The target is a transcriptional regulator from Actinomycetes, possibly just one domain of it.

Target sequence: MPRETIETVARSRAITAAAVLQQLVDLRAYPHRHLAVAAYAPGGDSISQALAAADYLSHTGWELINVTEVGSSRTLHAIMRRR

Starting binder: GKLTEEQEVILFQYMIQLFSEFYEDAEDWREEGGDDAEDDYEEILELYAQAMQRYDDLIENADESDVEDIEEELEEIIEELKEELRRKRRRRAQ

Structure prediction before any mutation:
Amino acid sequence: MPRETIETVARSRAITAAAVLQQLVDLRAYPHRHLAVAAYAPGGDSISQALAAADYLSHTGWELINVTEVGSSRTLHAIMRRR
Amino acid sequence: GKLTEEQEVILFQYMIQLFSEFYEDAEDWREEGGDDAEDDYEEILELYAQAMQRYDDLIENADESDVEDIEEELEEIIEELKEELRRKRRRRAQ
């Protein structure tokens, strides 16, 4: 059962790095200028996943602006802007 | 004056900081509630959509001097959403 759809992503303004890398959501229909890519990986893998997703998106009209940590968890967000 | 591109990113990051845990909490609550919770979730999702529309309006109409005021407004918006979710959770637990 897919959890992420264009509707949920557009509503939350966020998508997981896994969903980006597995191409689960067609972001051409995403209507906003900014998008957060959330990566959580136990064992310190979060930055690698966030950057891999950002790199993938950079070929489809997105630009990585910043990577930031959100909340008390080790979730990283890659902040993307549509070119 | 309009917001600079850097200020727009700062405010987007702040919005994500404030709202991302709420969205996850609401989704977790939906999973716990089953069929009986669907109307309550639709109400929460509607309030969330209205909050995001308010965010968009704040960004569109702001200038450089409004950043702190917008951050405060976002804090008020998220607190309203959290209170509504708490109210619905309390009601269902009864």

All structures and binding outcomes here are computational predictions, and none comes from an assay.

Q17S + F19Q + Q50K ranks lower than the starting binder, which remains the template. On the binder's first helix, Ser17 sits closer to target Val70 than Gln17 did, and Gln19 adds a hydrogen bond to the backbone of target Ser12. Position 50, on the second helix, is away from the interface either way. Binder Met15 loses its packing against target Arg13, but otherwise the contacts offer little explanation.

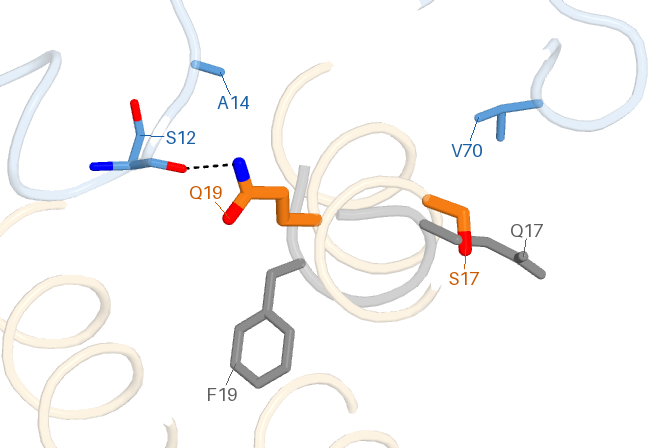
Q17S and F19Q near target Ser12, Ala14 and Val70, with old side chains in gray, new ones in orange and target residues in blue. In every panel, a dashed line is a polar contact in that particular model; the discussion ignores those that don't recur across predictions.

I16V + Y23R + Y48R is predicted to weaken binding. The smaller Val16 keeps target Ala36 and His77 and trades Arg13 for Ile79. Both tyrosines engaged target Arg11 and Ser12, whereas the arginines only graze the surface, and positive charge probably suits this arginine-rich region poorly. The salt bridges from binder Glu5 to target Arg81 and binder Glu8 to target Arg33 also disappear.

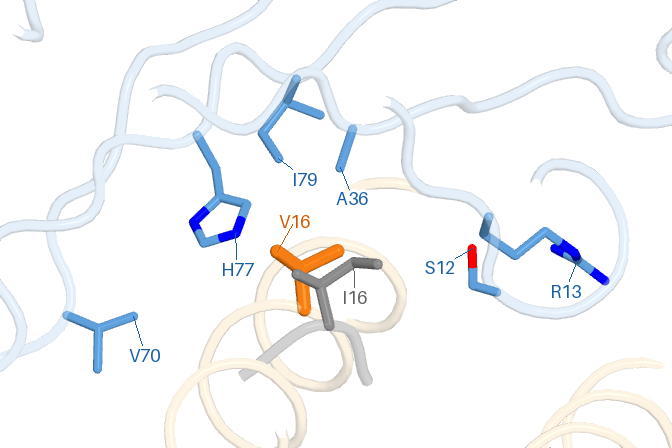
I16V with target Ser12, Arg13, Ala36, Val70, His77 and Ile79.

F12L + Y23H + D56Y comes out far behind in the prediction. No reliable bound arrangement emerges, so only the old contacts can guide us. Phe12, on the first helix, lay against target Arg13, His34, Leu35, Ala36 and Ile79, a patch that leucine may be too small to cover. The mutant also replaces Tyr23, which hydrogen-bonded to target Arg11, and Asp56, the second helix's charge partner for target Arg13.

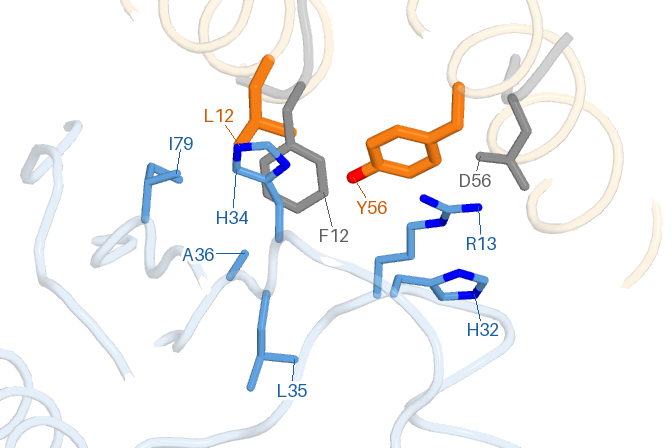
F12L and D56Y with target Arg13, His32, His34, Leu35, Ala36 and Ile79.

The mutant E8Y + E21D + Y48R ranks below the template. Tyr8 cannot replace the salt bridge from Glu8 to target Arg33 and only brushes His34. Arg48 puts a positive charge beside target Arg11, where tyrosine used to pack. These changes plausibly outweigh the new hydrogen bond from Asp21 to the backbone of target Ser72.

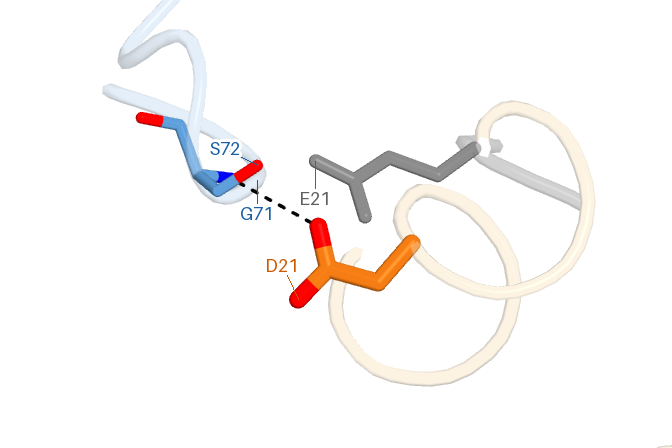
E21D beside target Gly71 and Ser72.

V9D + R30Y + Y48I is predicted to bind more tightly and becomes the template. Val9, on the first helix, offered only nonpolar contact with target His34 and Ile65. Asp9 keeps the Ile65 contact while hydrogen-bonding to His34 and forming a salt bridge with Arg81, so an acid seems well matched to this basic rim. Tyr30 rests on target Met1 and Pro2, where arginine had no lasting contact, and Ile48 still meets target Ser12. Binder Gln17 also gains a hydrogen bond to target Thr68. The three edits arrive together, so none can take the credit alone.

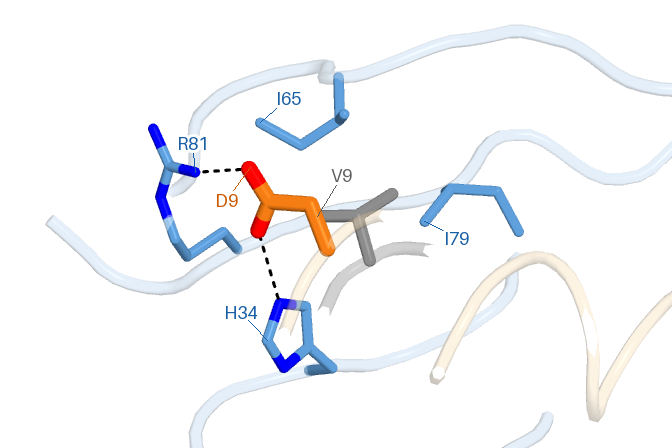
V9D among target His34, Ile65, Ile79 and Arg81.

With E5Y + L45H + D56Q, the new template is predicted to bind much more weakly. Glu5, early in the first helix, paired with target Arg33 and Arg81, while Tyr5 merely leans on Arg33. Gln56 reduces the salt bridge with target Arg13 to a neutral hydrogen bond, and His45 hardly reaches target Thr8 and Arg11, which leucine covered. Lost charge pairing is a likely contributor.

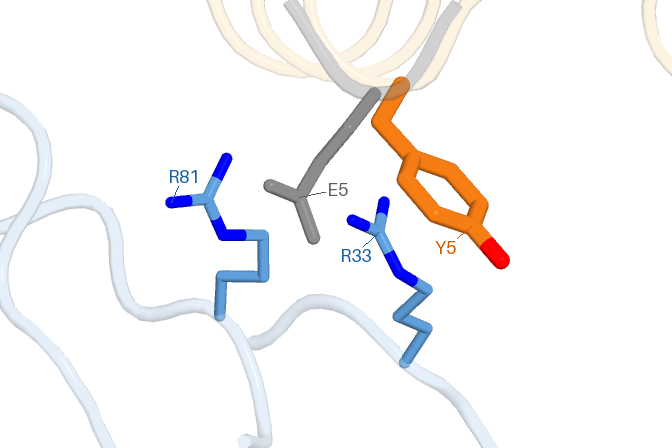
E5Y next to target Arg33 and Arg81.

E21K + E24D + E27H, all on the first helix, is computed to be unfavorable. Asp24 preserves the hydrogen bonds of Glu24 to target Ser73 and Thr75 and adds contact with Arg74. His27 keeps target Met1 and picks up Tyr40. The apparent liability is Lys21, which brings positive charge close to target Arg74 from a previously uninvolved position.

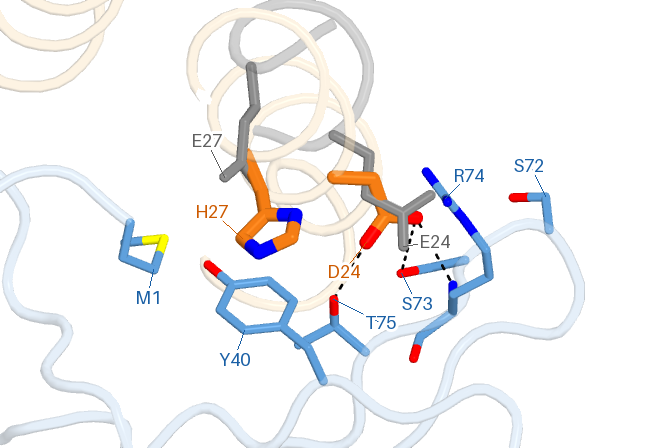
E24D and E27H with target Met1, Tyr40, Ser72, Ser73, Arg74 and Thr75.

E8Y + Y30L + L45F comes out behind in the prediction. Tyr8 again forfeits the salt bridge to target Arg33, and Leu30 does not hold the contact that tyrosine made with target Met1 and Pro2. Phe45 meets the same target residues as leucine, Thr8 and Arg11, so its extra bulk brings no obvious benefit. Binder Tyr23 also loses its hydrogen bond to the backbone of target Ser12.

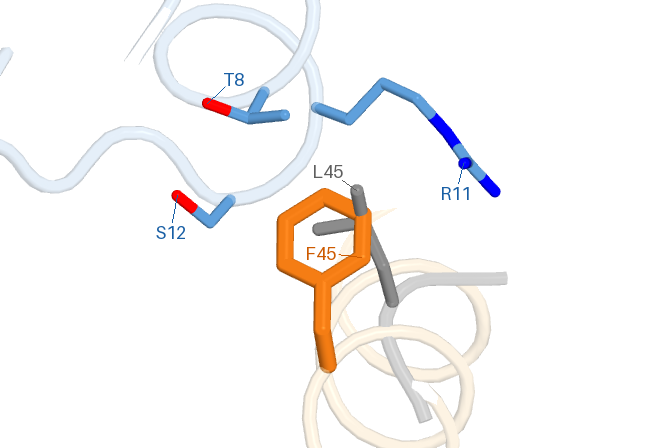
L45F beside target Thr8, Arg11 and Ser12.

The prediction for E6D + Q17S + E24P is weaker binding. Ser17 appears too short to keep the glutamine's hydrogen bond to target Thr68. Pro24 gives up the bonds to target Ser73 and Thr75, and proline may also distort the helix. Asp6 only skims target Arg81. The binder shifts on the target, and its Glu42 loses a salt bridge to target Arg11.

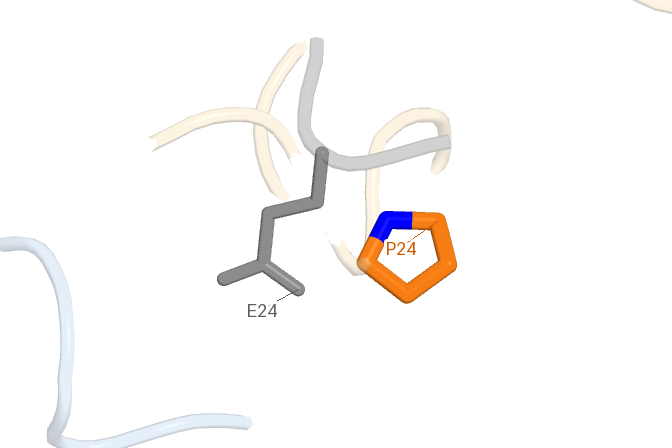
E24P, with the old binder superimposed on the new pose and no target residue near enough to draw.

E24Y + E31R + D56N ranks far lower. Tyr24 touches target Ser73 but makes neither of the glutamate's hydrogen bonds, and position 31 stays clear of the target. Asn56, like glutamine earlier, hydrogen-bonds to target Arg13 without balancing its charge, which suggests that an acid matters here. Binder Gln17 loses its bond to target Thr68 as well.

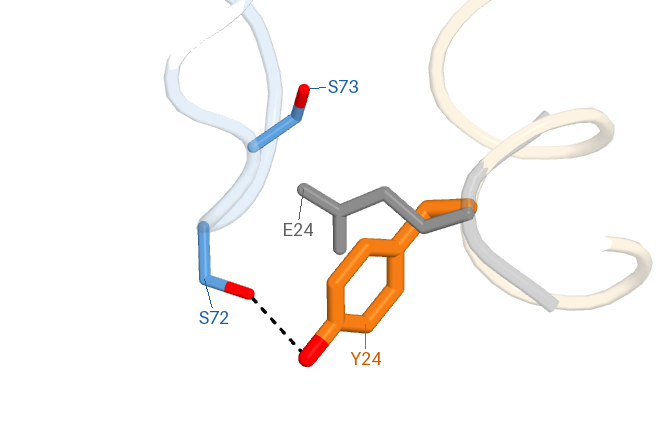
E24Y near target Ser72 and Ser73, with the old binder superimposed on the new pose.

D9E + Y41R + Y55H is computed to be strongly unfavorable. Glu9 retains the salt bridge to target Arg81 but lacks the hydrogen bond to His34, perhaps because the longer side chain fits less neatly. On the second helix, Arg41 exchanges packing on target Pro2 for a position near the like-charged Arg3, and His55 drops a faint contact with target Arg13. These modest changes do not fully explain so large a fall.

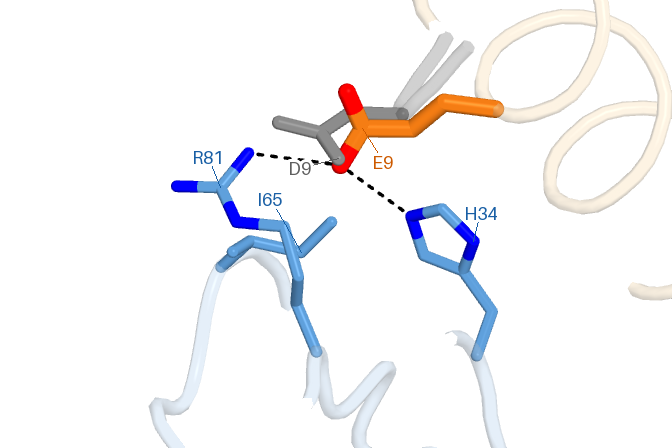
D9E with target His34, Ile65 and Arg81.

S20L + L45D + I48F ranks lower than the template. Each new side chain finds partners on the target: Leu20 fits against Ala14 and Val70, Asp45 pairs with Arg11 in place of leucine's packing, and Phe48 covers Arg11 and Ser12. However, binder Ile16 comes away from target His77 and Ile79, and binder Gln13 stops packing against target Asn66. The added bulk may disturb how the first helix sits.

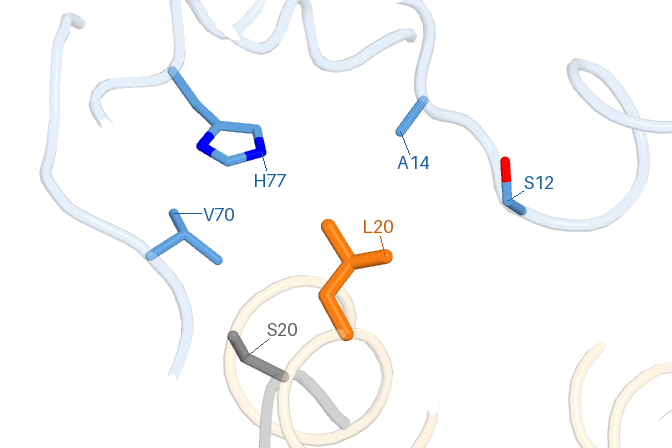
S20L with target Ser12, Ala14, Val70 and His77, the old binder superimposed on the new pose.

E5M + F12M + E42K is predicted to weaken binding greatly, and it yields no trustworthy model of the complex. Met5 removes the charge that paired with target Arg33 and Arg81, and Lys42 reverses one that paired with target Arg11. Met12 is hydrophobic but lacks the flat ring that spanned the patch around target His34 and Ile79. Any of the three could contribute.

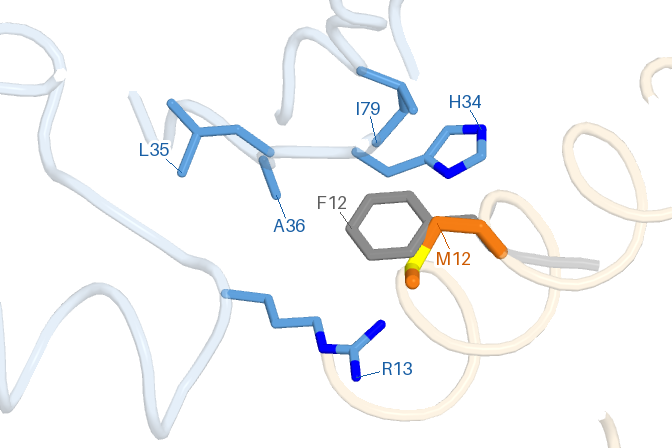
F12M with target Arg13, His34, Leu35, Ala36 and Ile79.

For E24S + I48Y + A49Y, the prediction again falls behind the template. Ser24 seems unable to reach target Ser73 and Thr75 as glutamate did. Tyr48 touches target Ser12 just as isoleucine did, and Tyr49 extends the alanine's contact with target Arg11 to Ser12. The two rings may crowd this spot, since binder Tyr23 loses its bond to the Ser12 backbone and binder Glu42 its salt bridge to Arg11.

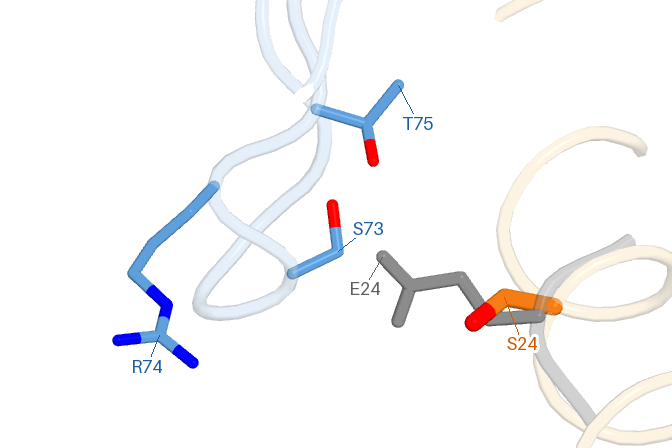
E24S near target Ser73, Arg74 and Thr75.

E5Q + Q13P + E42L ends up far behind in the prediction. Gln5 still lies against target Arg81 but cannot form salt bridges, and Leu42 abandons target Arg11. Gln13 hydrogen-bonded to target Asn66 and lay across Thr68 and Ile79, whereas proline keeps only Ile79 and probably strains the first helix. The bond from binder Gln17 to target Thr68 goes too.

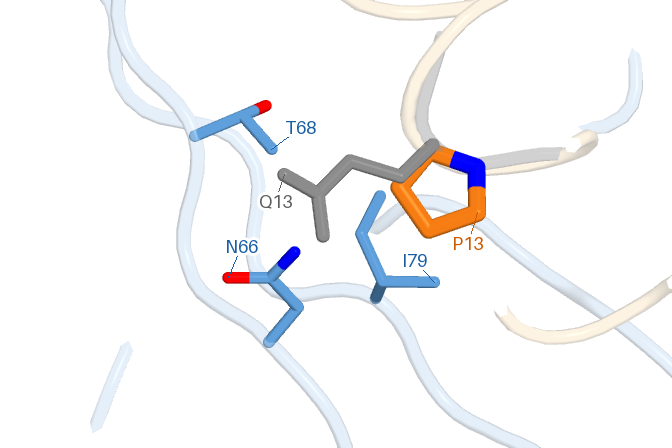
Q13P with target Asn66, Thr68 and Ile79.

F12Q + A49D + M52E ranks much lower, with no dependable placement of the binder. All three edits make nonpolar contact residues polar. Gln12 takes the ring off its largely hydrophobic patch, while Ala49 and Met52 had rested against target Arg11 and Arg13. Acids might seem natural partners for those arginines, but here they evidently do not make up for what is removed.

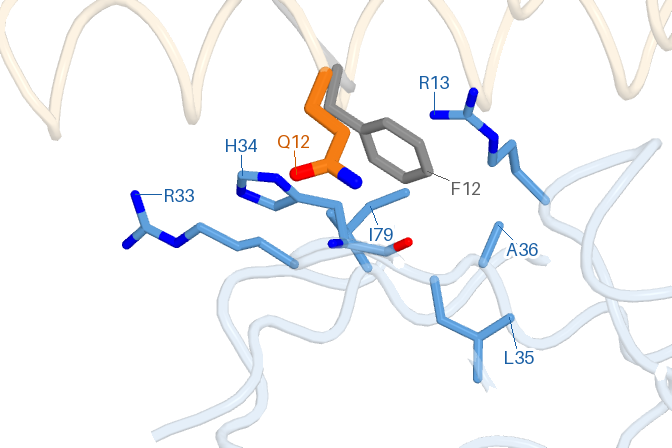
F12Q with target Arg13, Arg33, His34, Leu35, Ala36 and Ile79, the mutant superimposed on the template's pose.

G1Q + Y41R + E46D is predicted to strengthen binding and takes over as the template. Position 1 makes no lasting contact before or after. Arg41 replaces the tyrosine's packing on target Pro2 with a hydrogen bond to the backbone of Arg3, and the shorter Asp46 keeps the salt bridge to target Arg11. Binder Ser20 gains a hydrogen bond to target Ser73. Y41R also appeared in a mutant that ranked far lower, so its value may depend on the accompanying edits, and the gain cannot be assigned to it alone.

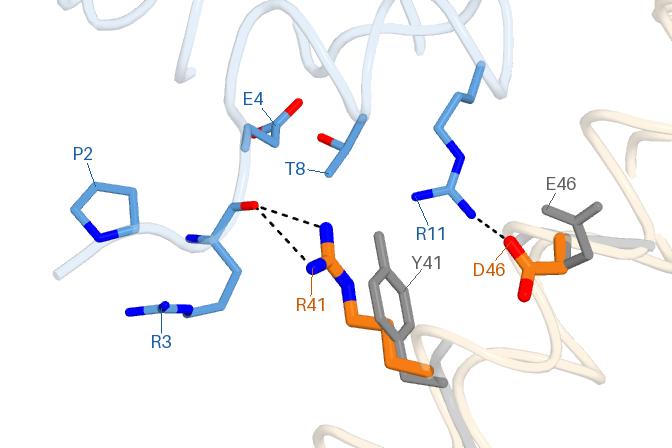
Y41R and E46D with target Pro2, Arg3, Glu4, Thr8 and Arg11.

F12I + E21A + E24A is predicted to bind far more weakly than this template. Of the patch Phe12 covered, the branched Ile12 reaches only target His34. Ala24 cannot make the glutamate's hydrogen bonds to target Ser73, Arg74 and Thr75, while Ala21 gives up just a glancing contact with target Ser72. Binder Glu5 also parts from target Arg81, suggesting that the disruption spreads along the helix.

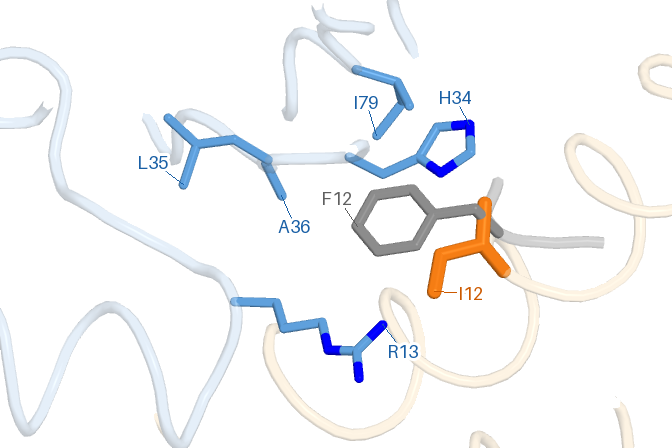
F12I with target Arg13, His34, Leu35, Ala36 and Ile79.

The best design overall is the starting binder with G1Q + V9D + R30Y + Y41R + E46D + Y48I. It ranks far higher than the start, and its interface is predicted with confidence.

Final binder: QKLTEEQEDILFQYMIQLFSEFYEDAEDWYEEGGDDAEDDREEILDLIAQAMQRYDDLIENADESDVEDIEEELEEIIEELKEELRRKRRRRAQ

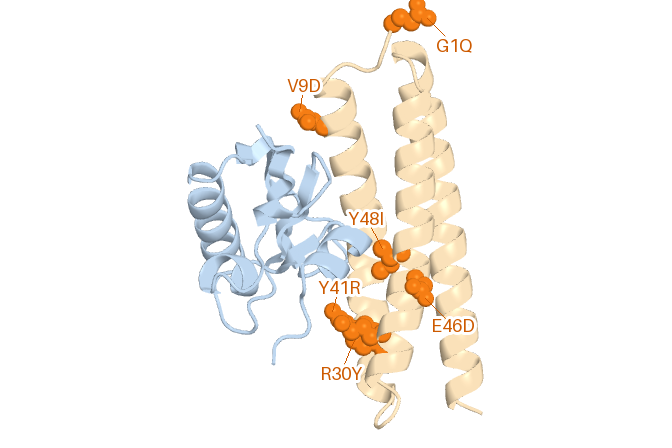
The final complex, with the target in pale blue, the binder in pale orange and side chains that differ from the start as orange spheres.

The predictions favor a compact hydrophobic center on the binder's first helix, with Phe12 and Ile16 lying on the target's strands around His34, Ala36, His77 and Ile79. Every mutant that replaces Phe12 ranks far lower, although each carries other edits too. Further along, they favor hydrogen-bonding side chains with enough reach: Gln13 for target Asn66, Gln17 for Thr68, Tyr23 for the Ser12 backbone and an acid at 24 for Ser73 and Thr75.

Around that center, the target's arginines appear to want acids: binder Glu5 and Asp9 for Arg81, Glu8 for Arg33, Glu42 and Asp46 for Arg11, and Asp56 for Arg13. Binder Leu45, Ile48, Ala49 and Met52 supply nonpolar packing from the second helix. The predictions argue against neutralizing the acids, putting proline in the first helix, or adding bulk at 20, 48 and 49. They also disfavor positive charge facing the target's arginines, with binder Arg41 a tolerated exception when it bonds to the backbone.